# Reading a minibinder interface, mutation by mutation

The target is a cupin domain-containing protein from Lactobacillus delbrueckii. Its binding site combines largely hydrophobic strands with a helix and neighboring loops.

Target sequence: MPIAYEEIDNLARLPFKFFKRSNYAPKAPTHWHTGIEIDYLVSGEDFKVVIAGQTHHYNSGDIWAIDRSQIHAATGHKDRYYYVMGLIIDNNFLEKEVQYKFLCK

Our first baseline is an 88-residue helical minibinder: MEKYLRARLVGIGELPAEMPKELLDLAIAIFAVGEEIEELEEDPDFSEEEIEELIKEYTKELKEFAKTGKFSAREIVEKFLKKRKKRR

The two are predicted to dock like this:
């Protein structure tokens, strides 16, 4: 079964997509996209995120990054509420306008 | 707060465990302004046209940060809110 590709439509209007996910017992299936994703756990405890096969456990106030095209998935506890803010930044914007060579080599 | 956030960033694939300060500052600013935009979208006094102007100003400030290295998330949000007040 192929890992799901997420096309980011906001890139046609803005150099980033901002989104919020707030739900009980969240589960984001394994997927990938070309932009760099930065997530912020606004509230919730022990949020499990797998990034490129490596498991991380985040708590309220944590921020993490998912590099371009990294495969990732996320799971919250079945009895808990989570509020996550997410940002996906267009790769062309990073390379042309921000010039983070360290990240874009 | 910045130090705390920086210490919690892991899982940037082939990158070092540390995220560049400029990228972290940019991300924090984008989150802060994104939150403001969503709140304004719920505000009946704030038109769709004003929101689009907001997005254009935000994009300009991000490009300025990329060129100058000078950026403050708080200042960007404050400038935007002041422009909104002047129009009212």

All structures and binding effects here are computed, not measured. Each design mutates the binder and is compared with the baseline, the best design so far.

## 1. Position 38

True or false: tryptophan in place of Glu38 would beat the baseline. False, a tie is predicted. This second-helix glutamate packs on target Phe18 and forms a salt bridge with target Lys20. Tryptophan keeps only packing against the lysine, so the bridge seems dispensable.

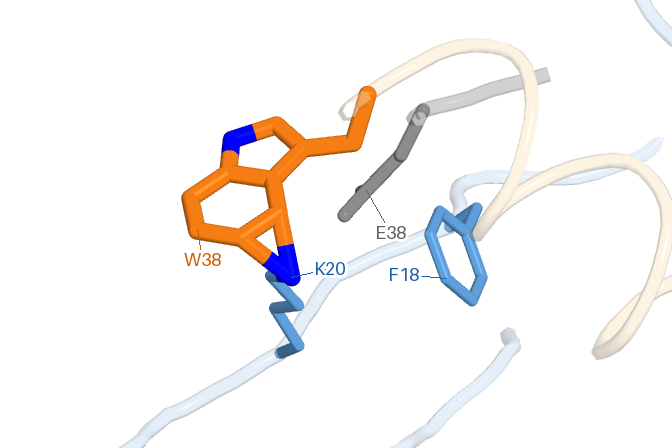
Tryptophan in place of Glu38 near target Phe18 and Lys20, with the old side chain gray, the new one orange and target residues blue. Each close-up shows one of several predicted models, with close polar atoms joined by dashes; the discussion ignores those that don't recur across predictions.

## 2. Positions 22 and 66

Which way does predicted affinity move with valine in place of Glu22 and methionine in place of Ala66? It stays put. Valine grazes target Val98, where glutamate had no steady partner. In the third helix, methionine trades alanine's contact with target Glu97 for Phe16 and Phe93, keeping Val98. The pose shifts without benefit.

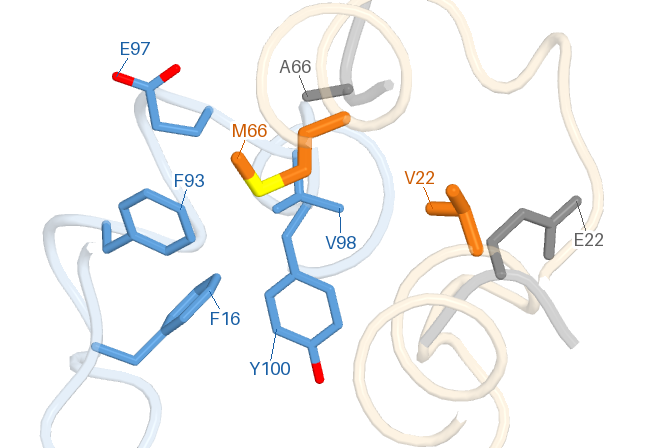
Valine in place of Glu22 and methionine in place of Ala66, with target Phe16, Phe93 and Val98.

## 3. Positions 12 and 20

Do valine in place of Ile12 and tryptophan in place of Pro20 enhance binding? No, predicted binding is essentially unaltered. In this binder loop, position 12 releases target Ala65, while position 20 leaves target Phe102 to take it over. The exchange may simply cancel out.

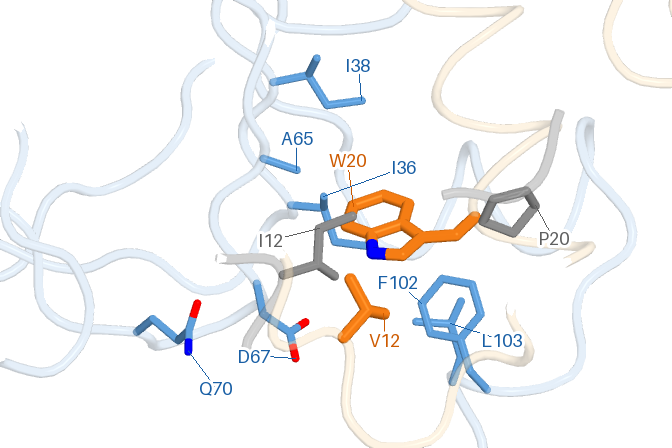
Valine in place of Ile12 and tryptophan in place of Pro20, with target Ala65 and Phe102.

## 4. Position 34

True or false: proline in place of Gly34 would outperform the baseline. False, it is predicted to underperform. The glycine just brushes target Phe18, and the mutant has no reliable pose. Proline lacks a backbone hydrogen-bond donor and may distort the second helix.

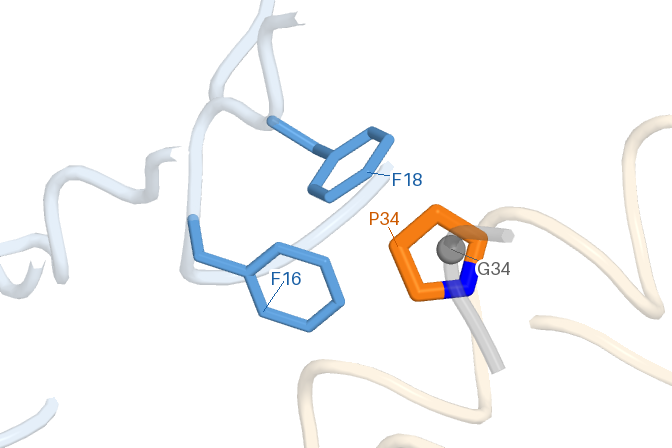
Proline in place of Gly34, with target Phe16 and Phe18.

## 5. Position 24

Where does alanine in place of Leu24 take the affinity? Nowhere much, by the prediction. The shorter side chain loses target Ile63, and binder Phe31 slips off target Tyr40. Neither contact appears essential.

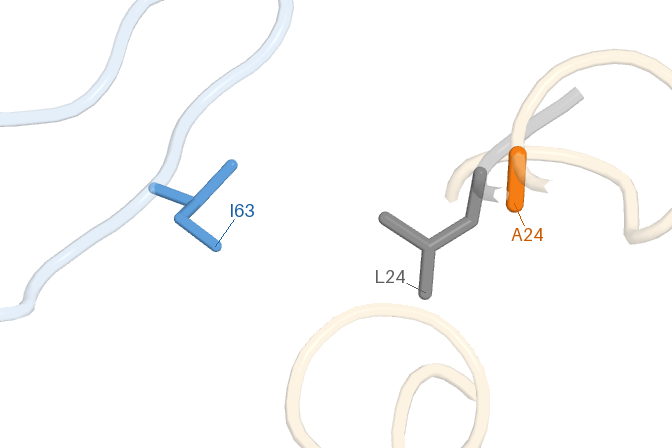
Alanine in place of Leu24, with target Ile63.

## 6. Positions 13 and 23

Do aspartate in place of Gly13 and alanine in place of Leu23 enhance binding? No, they reduce predicted binding. The loop glycine has no steady partner, whereas the leucine rests on target Ile38 and Tyr100. The new pose is uncertain, and this pair alone cannot assign blame.

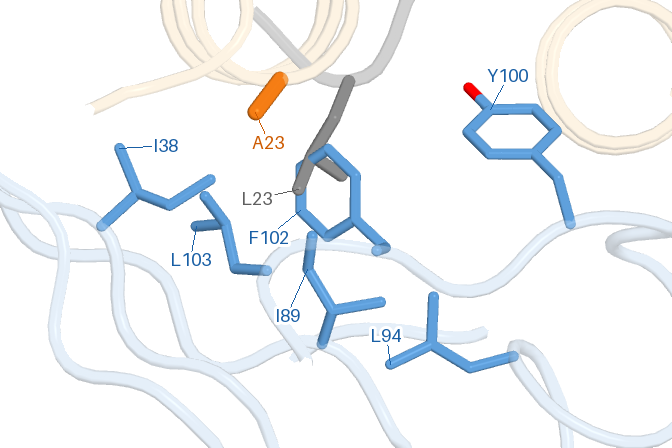
Alanine in place of Leu23, with target Ile38, Tyr100 and Phe102.

## 7. Position 5

True or false: methionine in place of Leu5 would come out ahead. False, the two are expected to tie. This first-helix leucine packs on target Ile63. Methionine is also hydrophobic, but without a dependable pose we cannot say it does the same job.

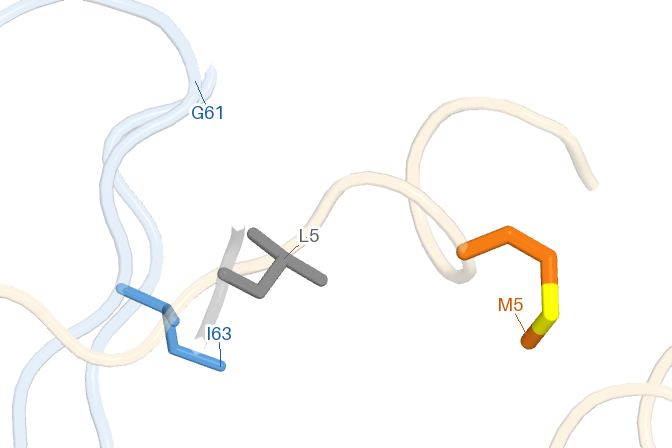
Methionine in place of Leu5, laid onto the earlier pose, with target Gly61 and Ile63.

## 8. Position 23

Which way does predicted affinity move with only alanine in place of Leu23? Downward, so this mutation can account for design 6's decline. The pose is again unresolved, but a methyl group is probably too small to replace leucine against target Ile38 and Tyr100.

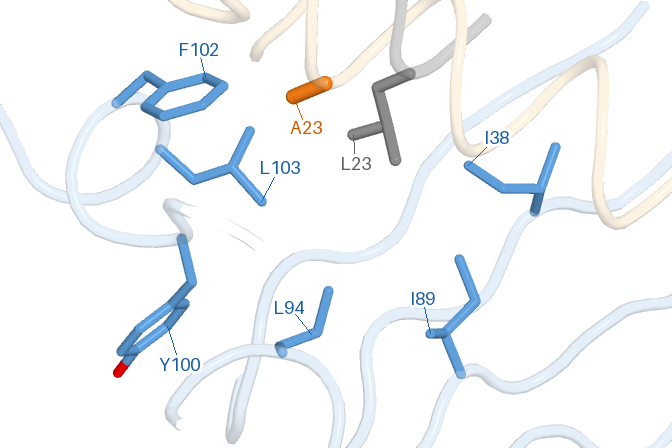
Alanine alone in place of Leu23, with target Ile38, Tyr100 and Phe102.

## 9. Position 27

Does tyrosine in place of Ala27 enhance binding? No, predicted binding weakens. Alanine already sits against target Ile38, so a large ring may not fit. With no trustworthy pose, crowding remains an inference.

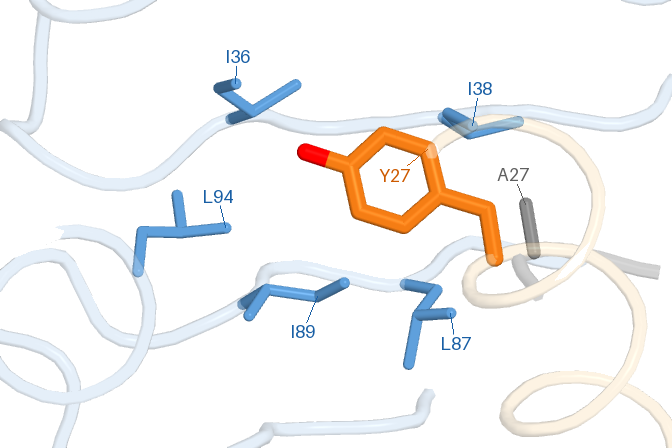
Tyrosine in place of Ala27, with target Ile36, Ile38 and Leu87.

## 10. Position 13

True or false: glutamate in place of Gly13 would beat the baseline. False, the prediction is a draw. Glycine has no lasting target contact to lose, which may explain the tolerance, though the mutant's placement is uncertain.

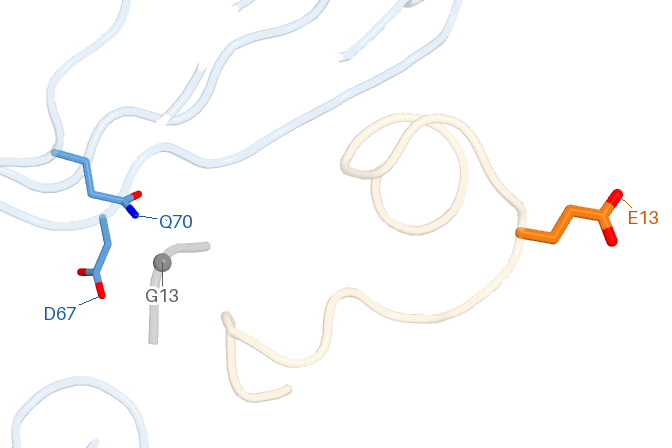
Glutamate in place of Gly13, laid onto the earlier pose, with target Asp67 and Gln70.

## 11. Position 63

How does predicted affinity respond to tyrosine in place of Lys63? It holds level. The ring keeps lysine's packing on target Glu97 and adds target Pro15 and Phe93. Losses elsewhere, including binder Glu35's salt bridge to target Lys20, may offset this.

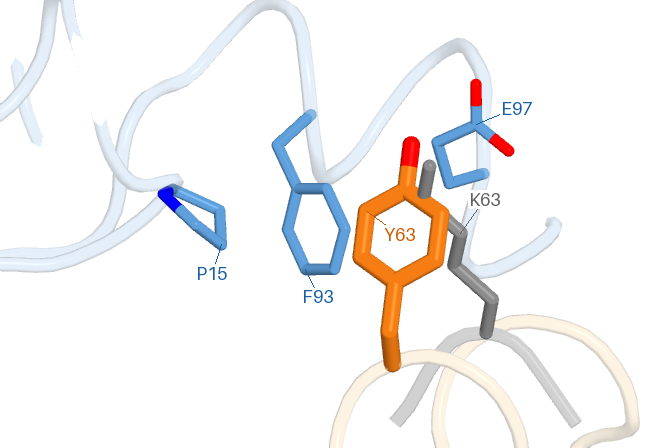
Tyrosine in place of Lys63, with target Pro15, Phe93 and Glu97.

## 12. Position 10

Does lysine in place of Val10 enhance binding? No, modelled binding is about the same. Valine packs on target Tyr58, while lysine finds no steady partner in a shifted pose. That first-helix contact looks optional.

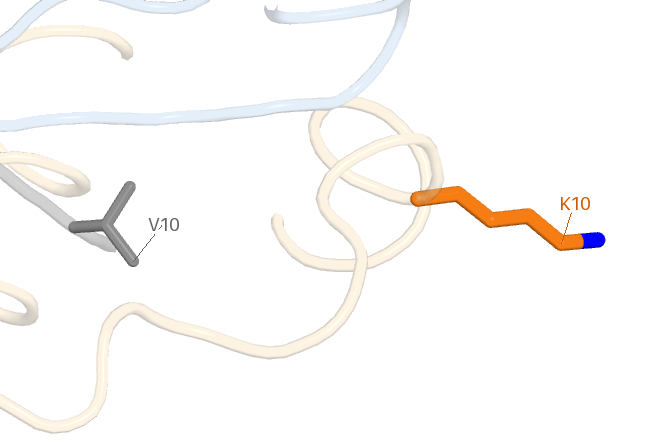
Lysine in place of Val10, with the old binder laid onto the new pose and no target residue close enough to draw.

## 13. Position 66

True or false: proline in place of Ala66 would outperform the baseline. True, by a large predicted margin, and it becomes the new baseline. Proline keeps target Val98 and exchanges Glu97 for Tyr100. As the pose shifts, binder Met19 gains target Trp64 and Ala65, and binder Val33 gains target Phe16. Since the methionine design tied, proline's rigid shape may matter more than added hydrophobic bulk.

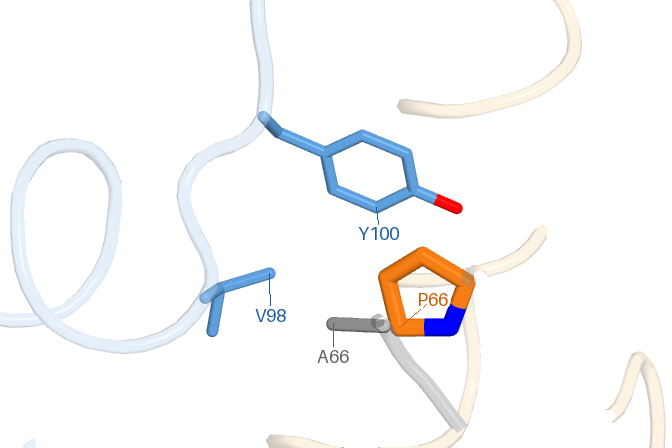
Proline in place of Ala66, with the old binder laid onto the new pose, beside target Val98 and Tyr100.

## 14. Position 15

Which way does predicted affinity move with proline in place of Leu15? It stays put. Neither loop residue touches the target steadily. Binder Thr59 picks up target Pro15, to no evident benefit.

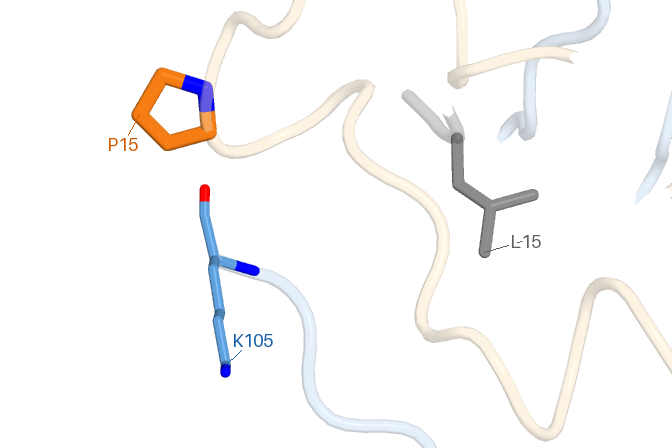
Proline in place of Leu15, with the old binder laid onto the new pose, near target Lys105.

## 15. Positions 27 and 34

Do tyrosine in place of Ala27 and methionine in place of Gly34 enhance binding? No, predicted binding falls sharply, and no reliable pose emerges. The small originals face target Ile38, Phe16 and Phe18, so crowding is plausible. Tyrosine was already unfavorable alone, and methionine's share is unknown.

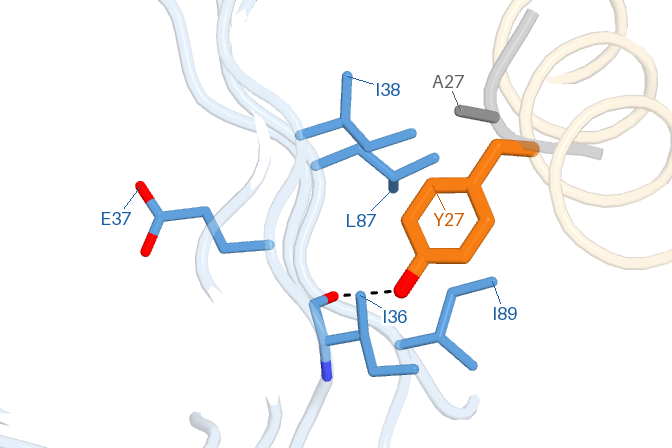
Tyrosine in place of Ala27, with target Ile36, Ile38 and Leu87.

## 16. Positions 16 and 37

True or false: lysine in place of Pro16 with leucine in place of Ile37 would beat the baseline. True, predicted binding improves, and both carry forward. Proline only grazed target Ile63, while lysine packs on target Asp62, whose charge complements it. Leucine keeps isoleucine's contact with target Leu14. This design cannot divide the credit.

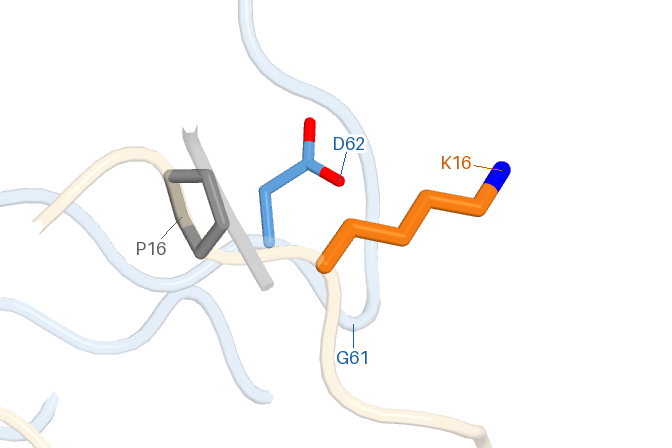
Lysine in place of Pro16, with the old binder laid onto the new pose, near target Gly61 and Asp62.

## 17. Positions 9 and 31

Where does predicted affinity go with valine in place of Leu9 and arginine in place of Phe31? Downward. Position 9 swaps a faint touch on target Tyr40 for one on Ile63. Arginine retains target Phe18 and Met85 but loses Ile38, Gly86 and Leu87, and binder Met19 loses packing too. Charge on this hydrophobic patch is the likelier culprit, though it is not tested alone.

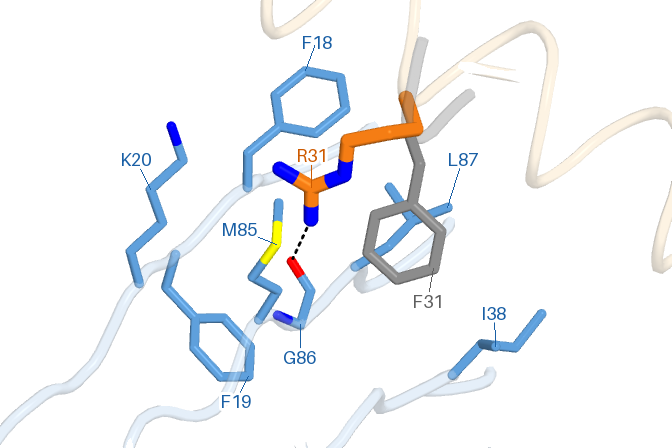
Arginine in place of Phe31, with target Phe18, Ile38, Met85 and Leu87.

## 18. Position 26

Does phenylalanine in place of Leu26 enhance binding? Yes, predicted binding strengthens, giving a new baseline. Leucine hardly reaches target Leu94 and Val98, whereas the ring packs on target Ile89, Leu94 and Phe102, apparently filling spare hydrophobic space. Binder Pro20, Leu23 and Pro66 also gain contacts along the target's tail.

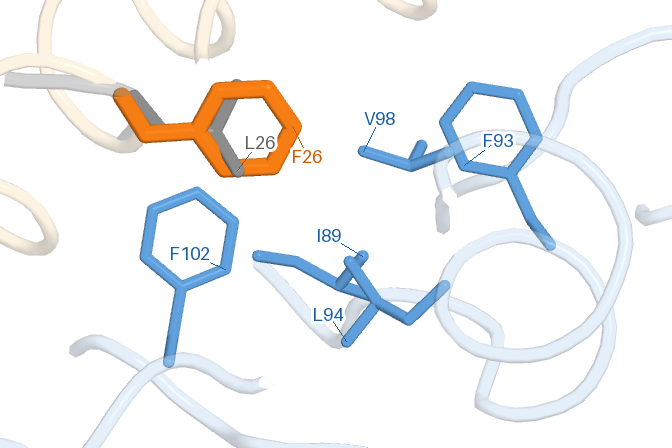
Phenylalanine in place of Leu26, with target Ile89, Leu94, Val98 and Phe102.

## 19. Position 37

True or false: isoleucine in place of Leu37 would outperform the baseline. False, it is predicted to do far worse. Both pack on target Leu14, and although binder Glu22 loses its hydrogen bond to target Tyr100, the contacts hardly explain so large a drop. Leucine may suit the helix better, and this reversal suggests it contributed in design 16.

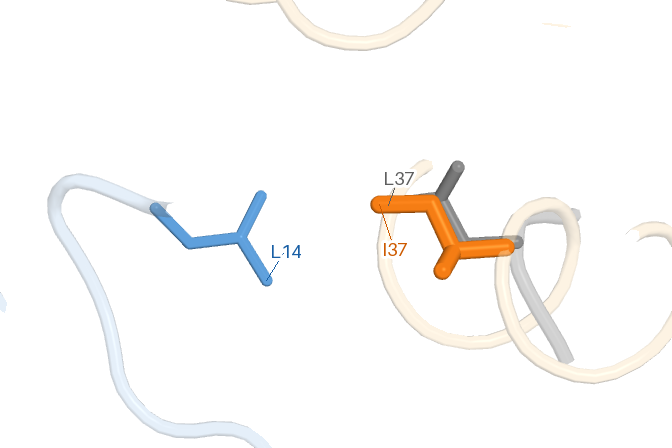
Isoleucine in place of Leu37, with target Leu14.

## What this target wants

The best is design 18, which carries Lys16, Phe26, Leu37 and Pro66. It has a confidently modelled interface and is predicted to bind far better than the start.

Final sequence: MEKYLRARLVGIGELKAEMPKELLDFAIAIFAVGEELEELEEDPDFSEEEIEELIKEYTKELKEFPKTGKFSAREIVEKFLKKRKKRR

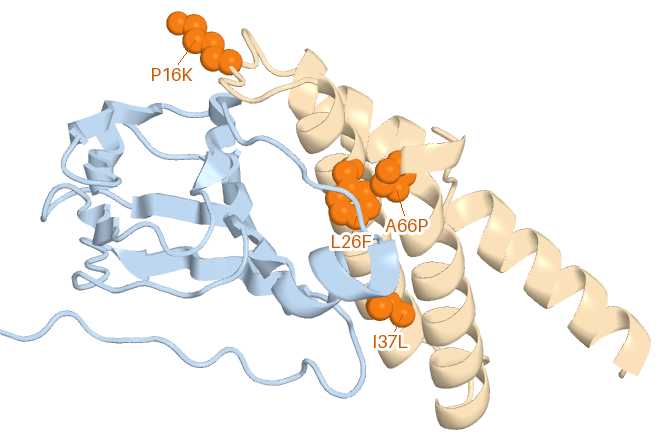
The final complex, with the target pale blue, the binder pale orange and the changed side chains as orange spheres.

The predictions favor a hydrophobic face on the binder's second helix: leucine at 23 against target Ile38, phenylalanine at 26 against target Ile89, Leu94 and Phe102, and leucine at 37 against target Leu14. Binder Phe31 probably belongs in this group, covering target Phe18, Met85 and Leu87. They also favor proline at 66, beside target Val98 and Tyr100.

Binder Lys16 hydrogen-bonds through its backbone to target Ile63, though its own contribution is unproven. Salt bridges to target Arg13, Lys20 and Glu97 round out the interface, but losing those to Lys20 made little predicted difference early on.

The predictions argue against shrinking binder position 23, or putting a large ring at 27, proline at 34, isoleucine at 37 or, more tentatively, charge at 31. Extra bulk appears to pay only where the target leaves room for it.